# Mutating a nanobody against a Chryseobacterium DUF6966 protein

Target, a DUF6966 domain-containing protein from Chryseobacterium (possibly just one domain): MTIKDYCLQISKLLEKADYEKSKVFIQLGNLYVTHKEEALSIIKKMYGGMGSFNDLVLYKDGKVDIEANEKLSVLREDLYKAVLSEIIKLRC

Starting binder, a nanobody (VHH): QVQLVESGGGLVQPGGRLRLSCAASGFDTFPYLMQWYRQSPGTERELVAAINLITGSTDYGDSVKGRFTISRDNAKTTVYLEMNSLKPEDTATYYCSAETLLRSYWGRGTQVTVSS

Structure prediction before any mutation:
């Protein structure tokens, strides 16, 4: 899967959970197509400290949505690995 | 440790110009949206201008369209508000705001006074 594909899947998962800022990931995926280095830098910065993408928890009907968070955890980790791999390729 | 520091406010005559700056520091994650708000005593805070740092897209409050311009310096995470054709109605405290994916942050504000 490409970085754009990961962003799109994350955006769909967040939209299904009614997360207000799901479109940020559509914007990042589109930026990756046109300005790859900038998009990689921004996405990597989203895996920062407190209040970052790492802290996002999804809810359904006021309760933690276990299935959605399991999907999010996999996509979030795979996106991070893909970003690091692309950064390394661009520096070679 | 997140800091948003506004500067550039002051006293100016009607029809004058000012440039506000907002210097952002201490973010552990990316602030994708930066905004200017303003508030006069006895009123609610209102959106003045916004810039999306991913797309570069801008938006403005109806009362300032055509007179104010928001811009950025991504290398320094500084956002500017160019204010032209200032009116007494623009007198307010101007606040910088930044949004990360999960949080909003606010500066302490800078005073703009437009008076003859």
């Amino acid at each position: 899967m490409t970085i754009k594909d990961y962003c799109l899947q994350i955006s769909k998962l967040l939209e299904k959970a009614d997360y207000e800022k799901s479109k940020v990931f559509i914007q990042l995926g589109n930026l990756y197509v046109t300005h790859k280095e900038e998009a990689l830098s921004i996405i990597k910065k989203m895996y920062g400290g407190m209040g970052s993408f790492n802290d996002l928890v999804l809810y359904k009907d006021g309760k933690v949505d276990i299935e959605a968070n399991e999907k999010l955890s996999v996509l979030r980790e795979d996106l991070y690995k893909a970003v690091l791999s692309e950064i390394i390729k661009l520096r070679c | 440790q997140v800091q948003l520091v506004e500067s550039g406010g002051g006293l100016v005559q009607p029809g004058g110009r000012l440039r506000l700056s907002c210097a952002a520091s201490g973010f552990d994650t990316f602030p994708y949206l930066m905004q200017w708000y303003r508030q006069s005593p006895g009123t609610e805070r209102e959106l003045v201008a916004a810039i999306n740092l991913i797309t570069g897209s801008t938006d403005y409050g109806d009362s300032v369209k055509g007179r104010f311009t928001i811009s950025r310096d991504n290398a320094k995470t500084t956002v500017y508000l160019e204010m032209n054709s200032l009116k007494p109605e623009d007198t307010a405290t101007y606040y910088c705001s930044a949004e990360t994916l999960l949080r909003s942050y606010w500066g302490r504000g800078t005073q703009v006074t437009v008076s003859s």

The site spans helices and loops of the target. A largely hydrophobic patch, formed by Tyr19, Val24, Phe25, Met46 and Phe53, meets the nanobody's CDR3 loop, with Lys21 at its edge. Target Gln27, Leu28 and Leu31 face CDR2, Ile42 and Lys45 face CDR1, and a glycine-rich loop around Met50 touches both CDR1 and CDR3. Residues are numbered sequentially along each chain, not by an antibody scheme.

All structures and binding effects described here are computed predictions, not experimental measurements. Each variant is made from the baseline, the best design so far, and compared with it.

## CDR2 and CDR1 against the helices

Q: Binder Ile54 rests against target Gln27, Leu28 and Leu31. What does I54T do?

A: The variant is expected to be a far weaker binder, and Ile54 stays. The model cannot place the variant reliably, so its contacts are unknown. Threonine is branched like isoleucine but smaller and polar, probably a poor match for the target's leucines.

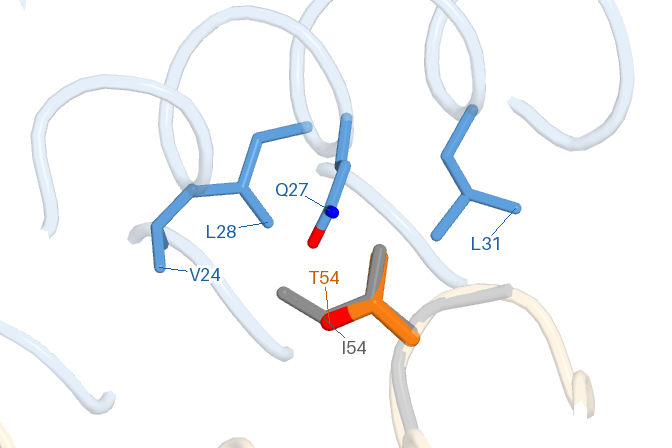
I54T laid onto the earlier design's pose, with the old side chain in gray, the new one in orange, and target Val24, Gln27, Leu28 and Leu31 in blue. Here and below, any dashes link polar atoms that lie close in one sampled model; only those that persist from model to model count as bonds in the text.

Q: Binder Tyr32 lies against target Lys21 and Val24. How does Y32W fare?

A: It is expected to be about as strong a binder, so the baseline keeps tyrosine. Trp32 touches Val24 but not Lys21, and binder Leu102 loses target Tyr19. Either aromatic ring seems able to cover Val24.

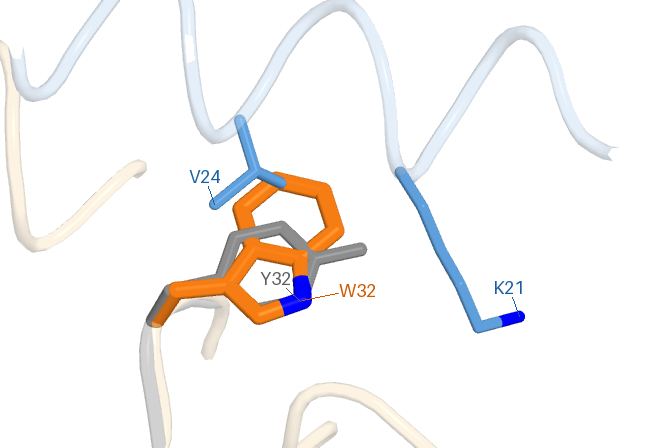
Y32W beside target Lys21 and Val24.

Q: Binder Phe30 sits against target Ile42 and Lys45. What follows from F30W?

A: A much weaker binder is expected, and the mutation is dropped. No dependable binding arrangement emerges. The fused rings of tryptophan may be too bulky for this spot on the helix.

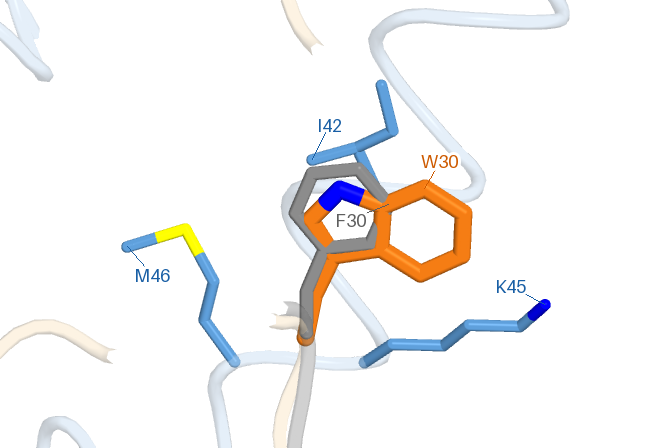
F30W with target Ile42, Lys45 and Met46.

## CDR3 at the glycine-rich loop

Q: Binder Arg103 leans on target Met50 and Gly51. What happens with R103G?

A: This is expected to be a weaker binder, so arginine remains. Gly103 has no lasting target contact and binder Leu102 loses target Tyr19, although binder Thr29 gains a hydrogen bond to the backbone of target Met46. Removing the side chain likely costs packing and may loosen CDR3.

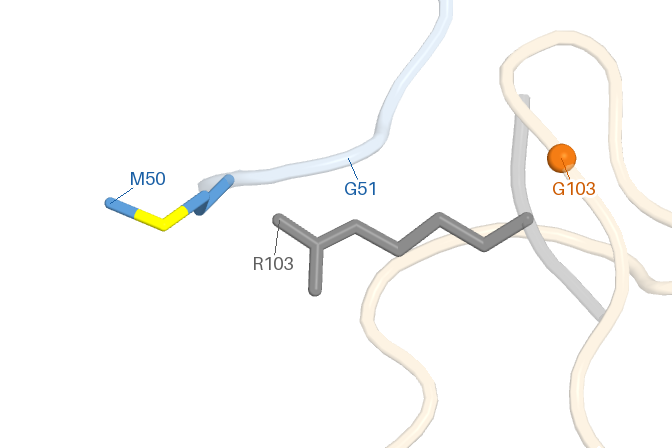
R103G near target Met50 and Gly51.

## Side chains of CDR2 and CDR1

Q: Binder Thr55, in CDR2, packs against target Gln27. What is the effect of T55N?

A: The variant is expected to be a stronger binder and becomes the baseline. Asn55 only grazes Gln27, and binder Leu102 loses target Tyr19, so the contacts do not explain the gain. Asparagine adopts turn conformations more readily than threonine, which might suit the loop.

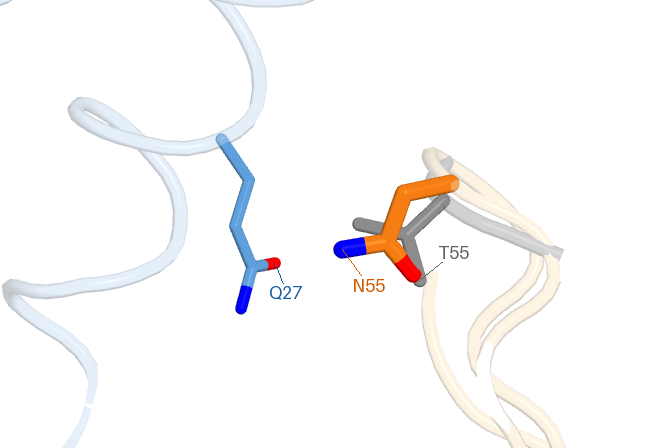
T55N next to target Gln27.

Q: Binder Thr29, in CDR1, hydrogen-bonds to the backbone of target Lys45 and touches Ser52. How does T29S compare?

A: An equally strong binder, more or less, is expected, and the baseline is unchanged. Ser29 keeps Ser52 but loses the hydrogen bond, while binder Phe30 forms a backbone-to-backbone bond with Lys45. That exchange may even out, and threonine's methyl group appears dispensable.

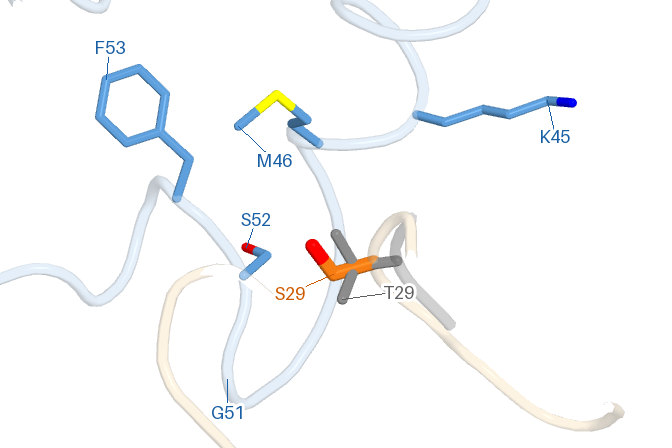
T29S among target Lys45, Met46, Gly51, Ser52 and Phe53.

Q: Binder Ile54 still contacts target Gln27, Leu28 and Leu31. What does I54Y bring?

A: It is expected to be a far weaker binder and is discarded. Its placement on the target is uncertain. Together with the threonine result, this suggests that the helix surface prefers a medium-sized aliphatic side chain to either a small polar one or a large ring.

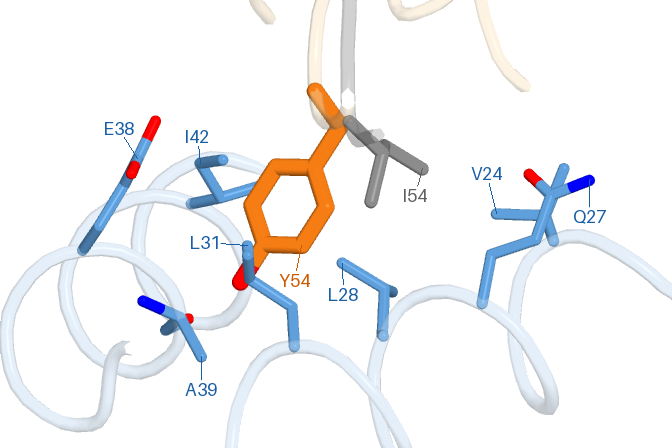
I54Y laid onto the earlier design's pose, with target residues including Gln27, Leu28, Leu31 and Ile42.

## The CDR3 leucines and the Gln27 contact

Q: Binder Leu102 nestles against target Gly51, Asp55 and Leu56. What comes of L102Y?

A: Expect a much weaker binder; leucine is retained. The model finds no convincing complex from which to read contacts. A long, rigid tyrosine may not fit where leucine lies close to the target's loop.

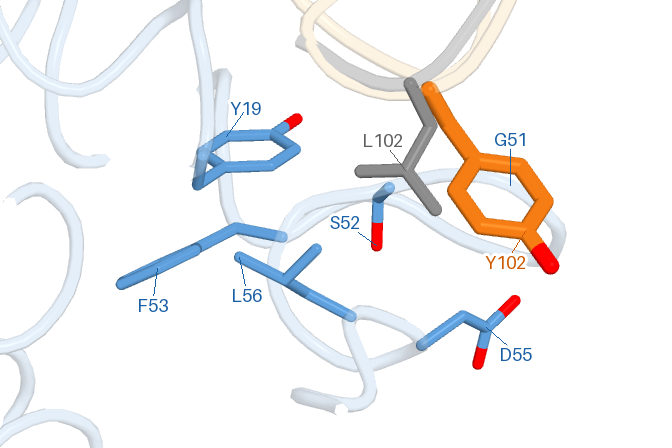
L102Y with target residues including Tyr19, Gly51, Asp55 and Leu56.

Q: Binder Asn52, in CDR2, forms a hydrogen bond with target Gln27. How does N52L turn out?

A: This variant is expected to be a far weaker binder and is not kept. Its position on the target cannot be trusted. Leucine is close to asparagine in size, so the loss of the hydrogen-bonding amide is the likely cause.

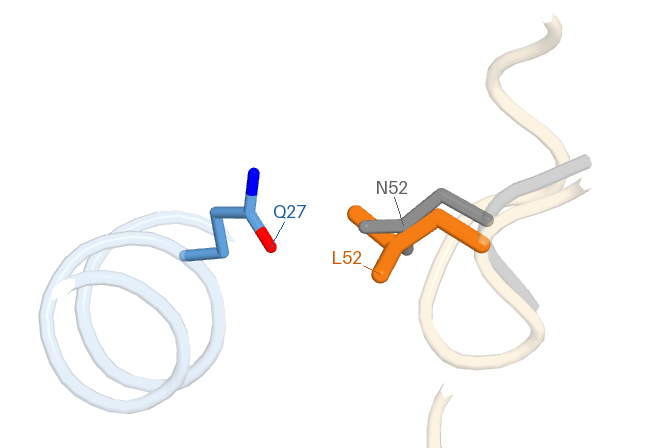
N52L beside target Gln27.

Q: Binder Leu101 sits among target Tyr19, Val24, Phe25, Met46 and Phe53, and its backbone hydrogen-bonds to Tyr19 and Lys21. What does L101W do?

A: A far weaker binder is expected, so Leu101 stays. Trp101 adds packing with target Leu14, Lys21 and Ser52 but loses Tyr19 entirely. Binder Ile54 gains target Val24, and binder Leu102 gains a backbone bond to Gly51. However, target Lys21 loses its salt bridge with binder Glu99 and its hydrogen bond with binder Thr100, and binder Phe30 leaves Lys45. The large ring seems to fit only by disturbing the surrounding interface.

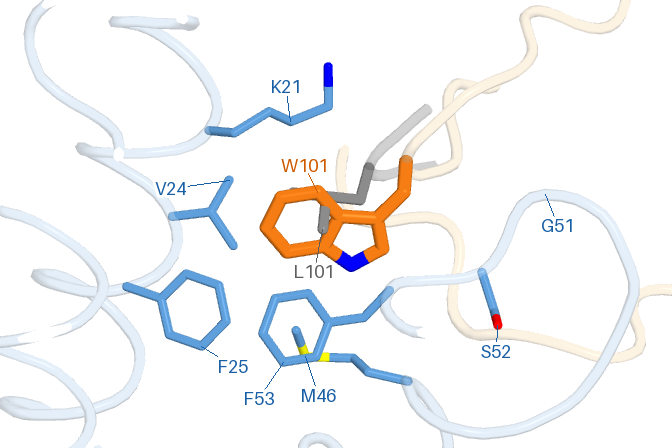
L101W amid target residues including Lys21, Val24, Phe25, Met46 and Phe53.

## Along CDR1

Q: Binder Met34 makes no consistent contact with the target. What is the result of M34R?

A: It is expected to be a stronger binder, and Arg34 joins Asn55 in the baseline. Arginine has no consistent target contact either, and binder Tyr32 loses target Lys21. The contacts leave this gain unexplained, though an indirect effect on loop shape or charge is possible.

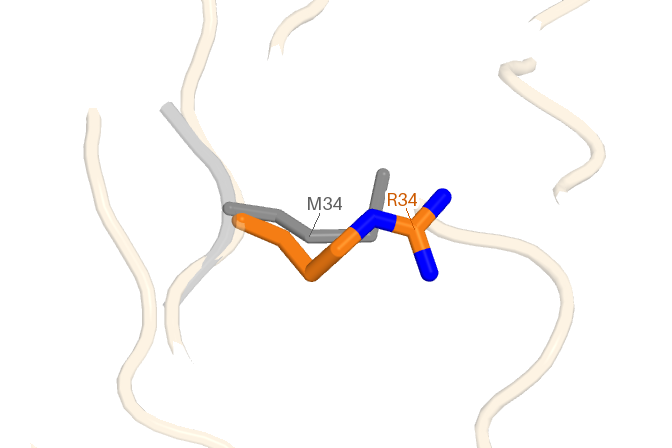
M34R, with no target residue close enough to be drawn.

Q: Binder Thr29 still bonds to the backbone of target Lys45 and touches Ser52. What about T29D?

A: A stronger binder is expected, and the mutation is carried forward. Asp29 keeps only the Ser52 contact, but neighbouring binder Asp28 now meets target Gly48 and hydrogen-bonds to the backbone of Gly49. Binder Leu101 gives up its backbone bond to Lys21. Serine also drops the Lys45 bond without any gain, so the benefit plausibly comes from aspartate settling Asp28 against the glycine-rich loop.

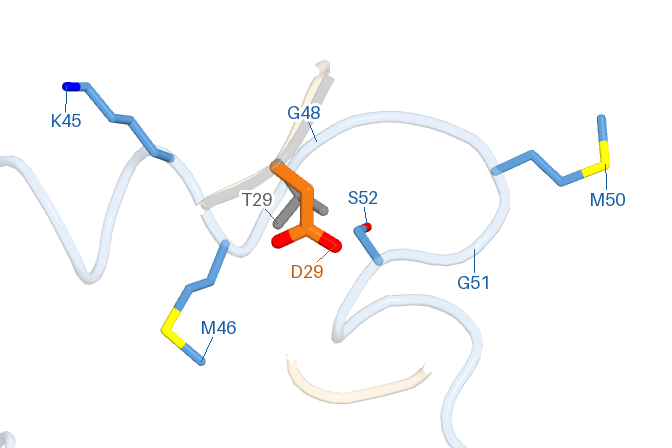
T29D with target residues including Lys45, Gly48 and Ser52.

## CDR3 at Lys21 and the hydrophobic patch

Q: Binder Thr100 hydrogen-bonds through its backbone to target Lys21. How does T100N fare?

A: The variant is expected to be a much weaker binder, and threonine stays. Asn100 loses that bond and merely brushes Lys21 and Gly51. Binder Asp28 also lets go of target Gly48 and its bond to Gly49, and binder Asp29 loses Ser52. Threonine's branched side chain may hold CDR3 in a shape on which the seating of CDR1 also depends.

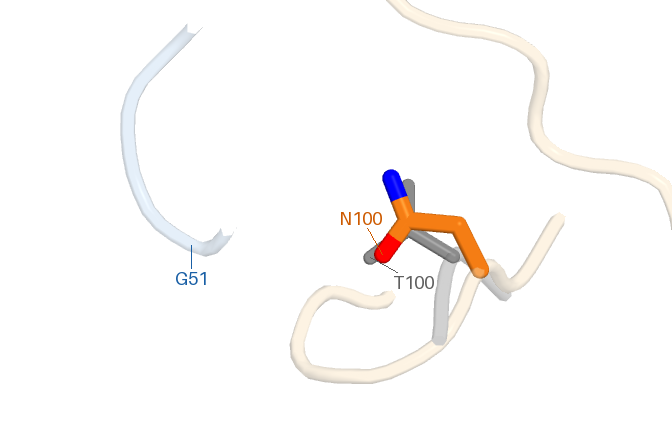
T100N near target Gly51.

Q: Binder Leu101 occupies the hydrophobic patch, with its backbone bonded to target Tyr19. What happens with L101F?

A: This is expected to be a weaker binder and is set aside. Phe101 keeps leucine's partners, adds target Leu14 and Lys21, and restores the backbone bond to Lys21, while binder Asp28 loses Gly48. Extra contacts need not mean a better fit. The penalty grows from phenylalanine to tryptophan, which suggests a space sized for leucine.

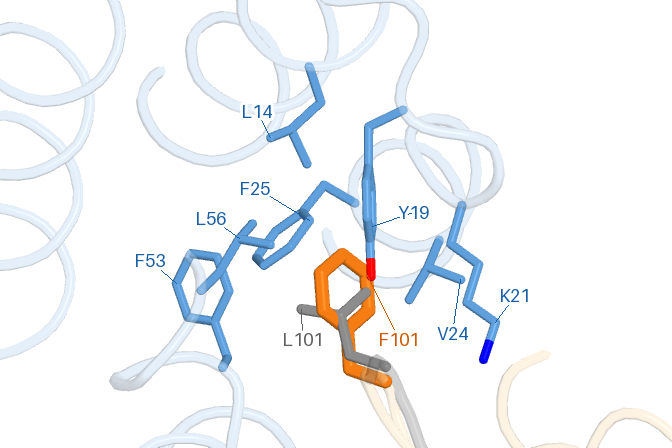
L101F among target residues including Leu14, Tyr19, Lys21, Phe25 and Phe53.

## The helix bearing Val24 and Gln27

Q: Binder Asn52 retains its hydrogen bond to target Gln27. What does N52S change?

A: A far weaker binder is expected, and asparagine is kept. Ser52 still bonds to Gln27, and binder Tyr32 and Leu101 regain their contacts with target Lys21, but Leu101 loses Met46. The shorter serine may reach Gln27 only by shifting the nanobody. Taken with N52L, this implies that both the length and the polarity of asparagine matter.

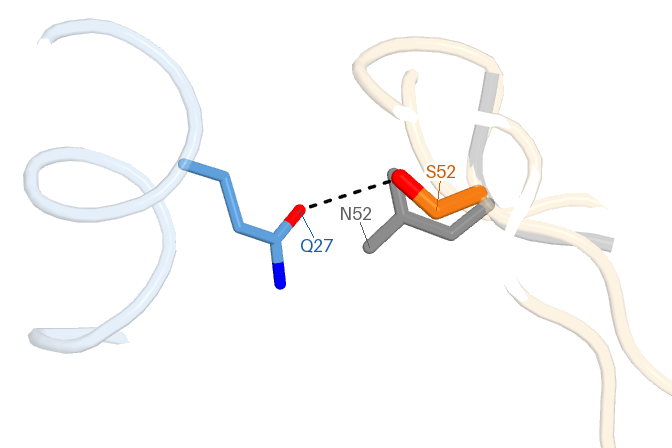
N52S next to target Gln27.

Q: Binder Tyr32 now rests on target Val24 alone. How does Y32V compare?

A: It is expected to be a weaker binder, so the baseline stands. Val32 still touches Val24. Binder Asp28 gains a backbone-to-backbone bond with target Gly49 but loses Gly48, and target Lys21 gains packing from binder Glu99 but loses its bond to binder Thr100. Since tryptophan is tolerated, a broad aromatic ring may brace the interface in a way that valine cannot.

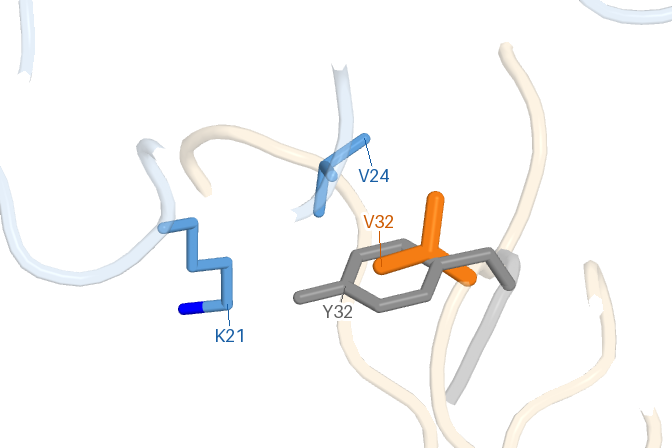
Y32V beside target Lys21 and Val24.

## The whole interface

The best design carries T29D, M34R and T55N: QVQLVESGGGLVQPGGRLRLSCAASGFDDFPYLRQWYRQSPGTERELVAAINLINGSTDYGDSVKGRFTISRDNAKTTVYLEMNSLKPEDTATYYCSAETLLRSYWGRGTQVTVSS

It is expected to be a far stronger binder than the starting nanobody, and its interface is modelled with confidence. That model also shows a salt bridge between binder framework residue Lys76 and target Glu38, which cannot be assigned to any one mutation.

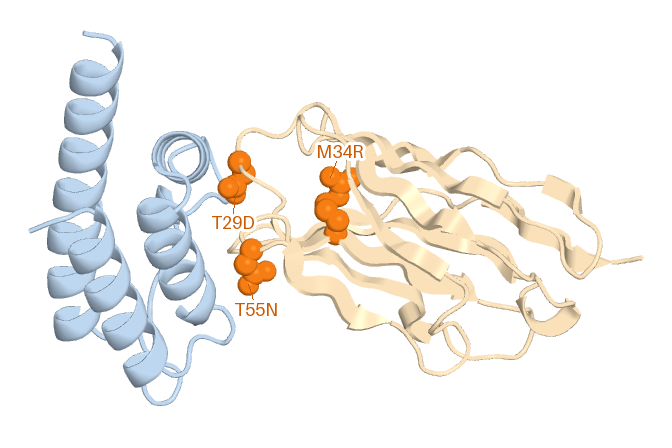
The whole final complex, with the target in pale blue, the binder in pale orange and the side chains that differ from the start as orange spheres.

The predictions favor a binder with closely sized hydrophobic side chains: Leu101 in the patch around target Phe25 and Phe53, Leu102 beside Leu56, Ile54 against Leu28 and Leu31, and Phe30 against Ile42. Binder position 32 prefers an aromatic ring over target Val24. Among the binder's polar residues, they favor keeping Asn52 for target Gln27, Thr100 next to the Glu99 salt bridge with Lys21, and Arg103 at the glycine-rich loop.

The predicted gains lie outside the hydrophobic core: aspartate at binder position 29 beside the glycine-rich loop and, for reasons the contacts do not reveal, asparagine at 55 and arginine at 34. The predictions argue against putting larger aromatics at 30, 54, 101 or 102, shrinking 32, 52, 54 or 103, and assuming that a residue such as Thr100 is free to change because only its backbone bonds to the target.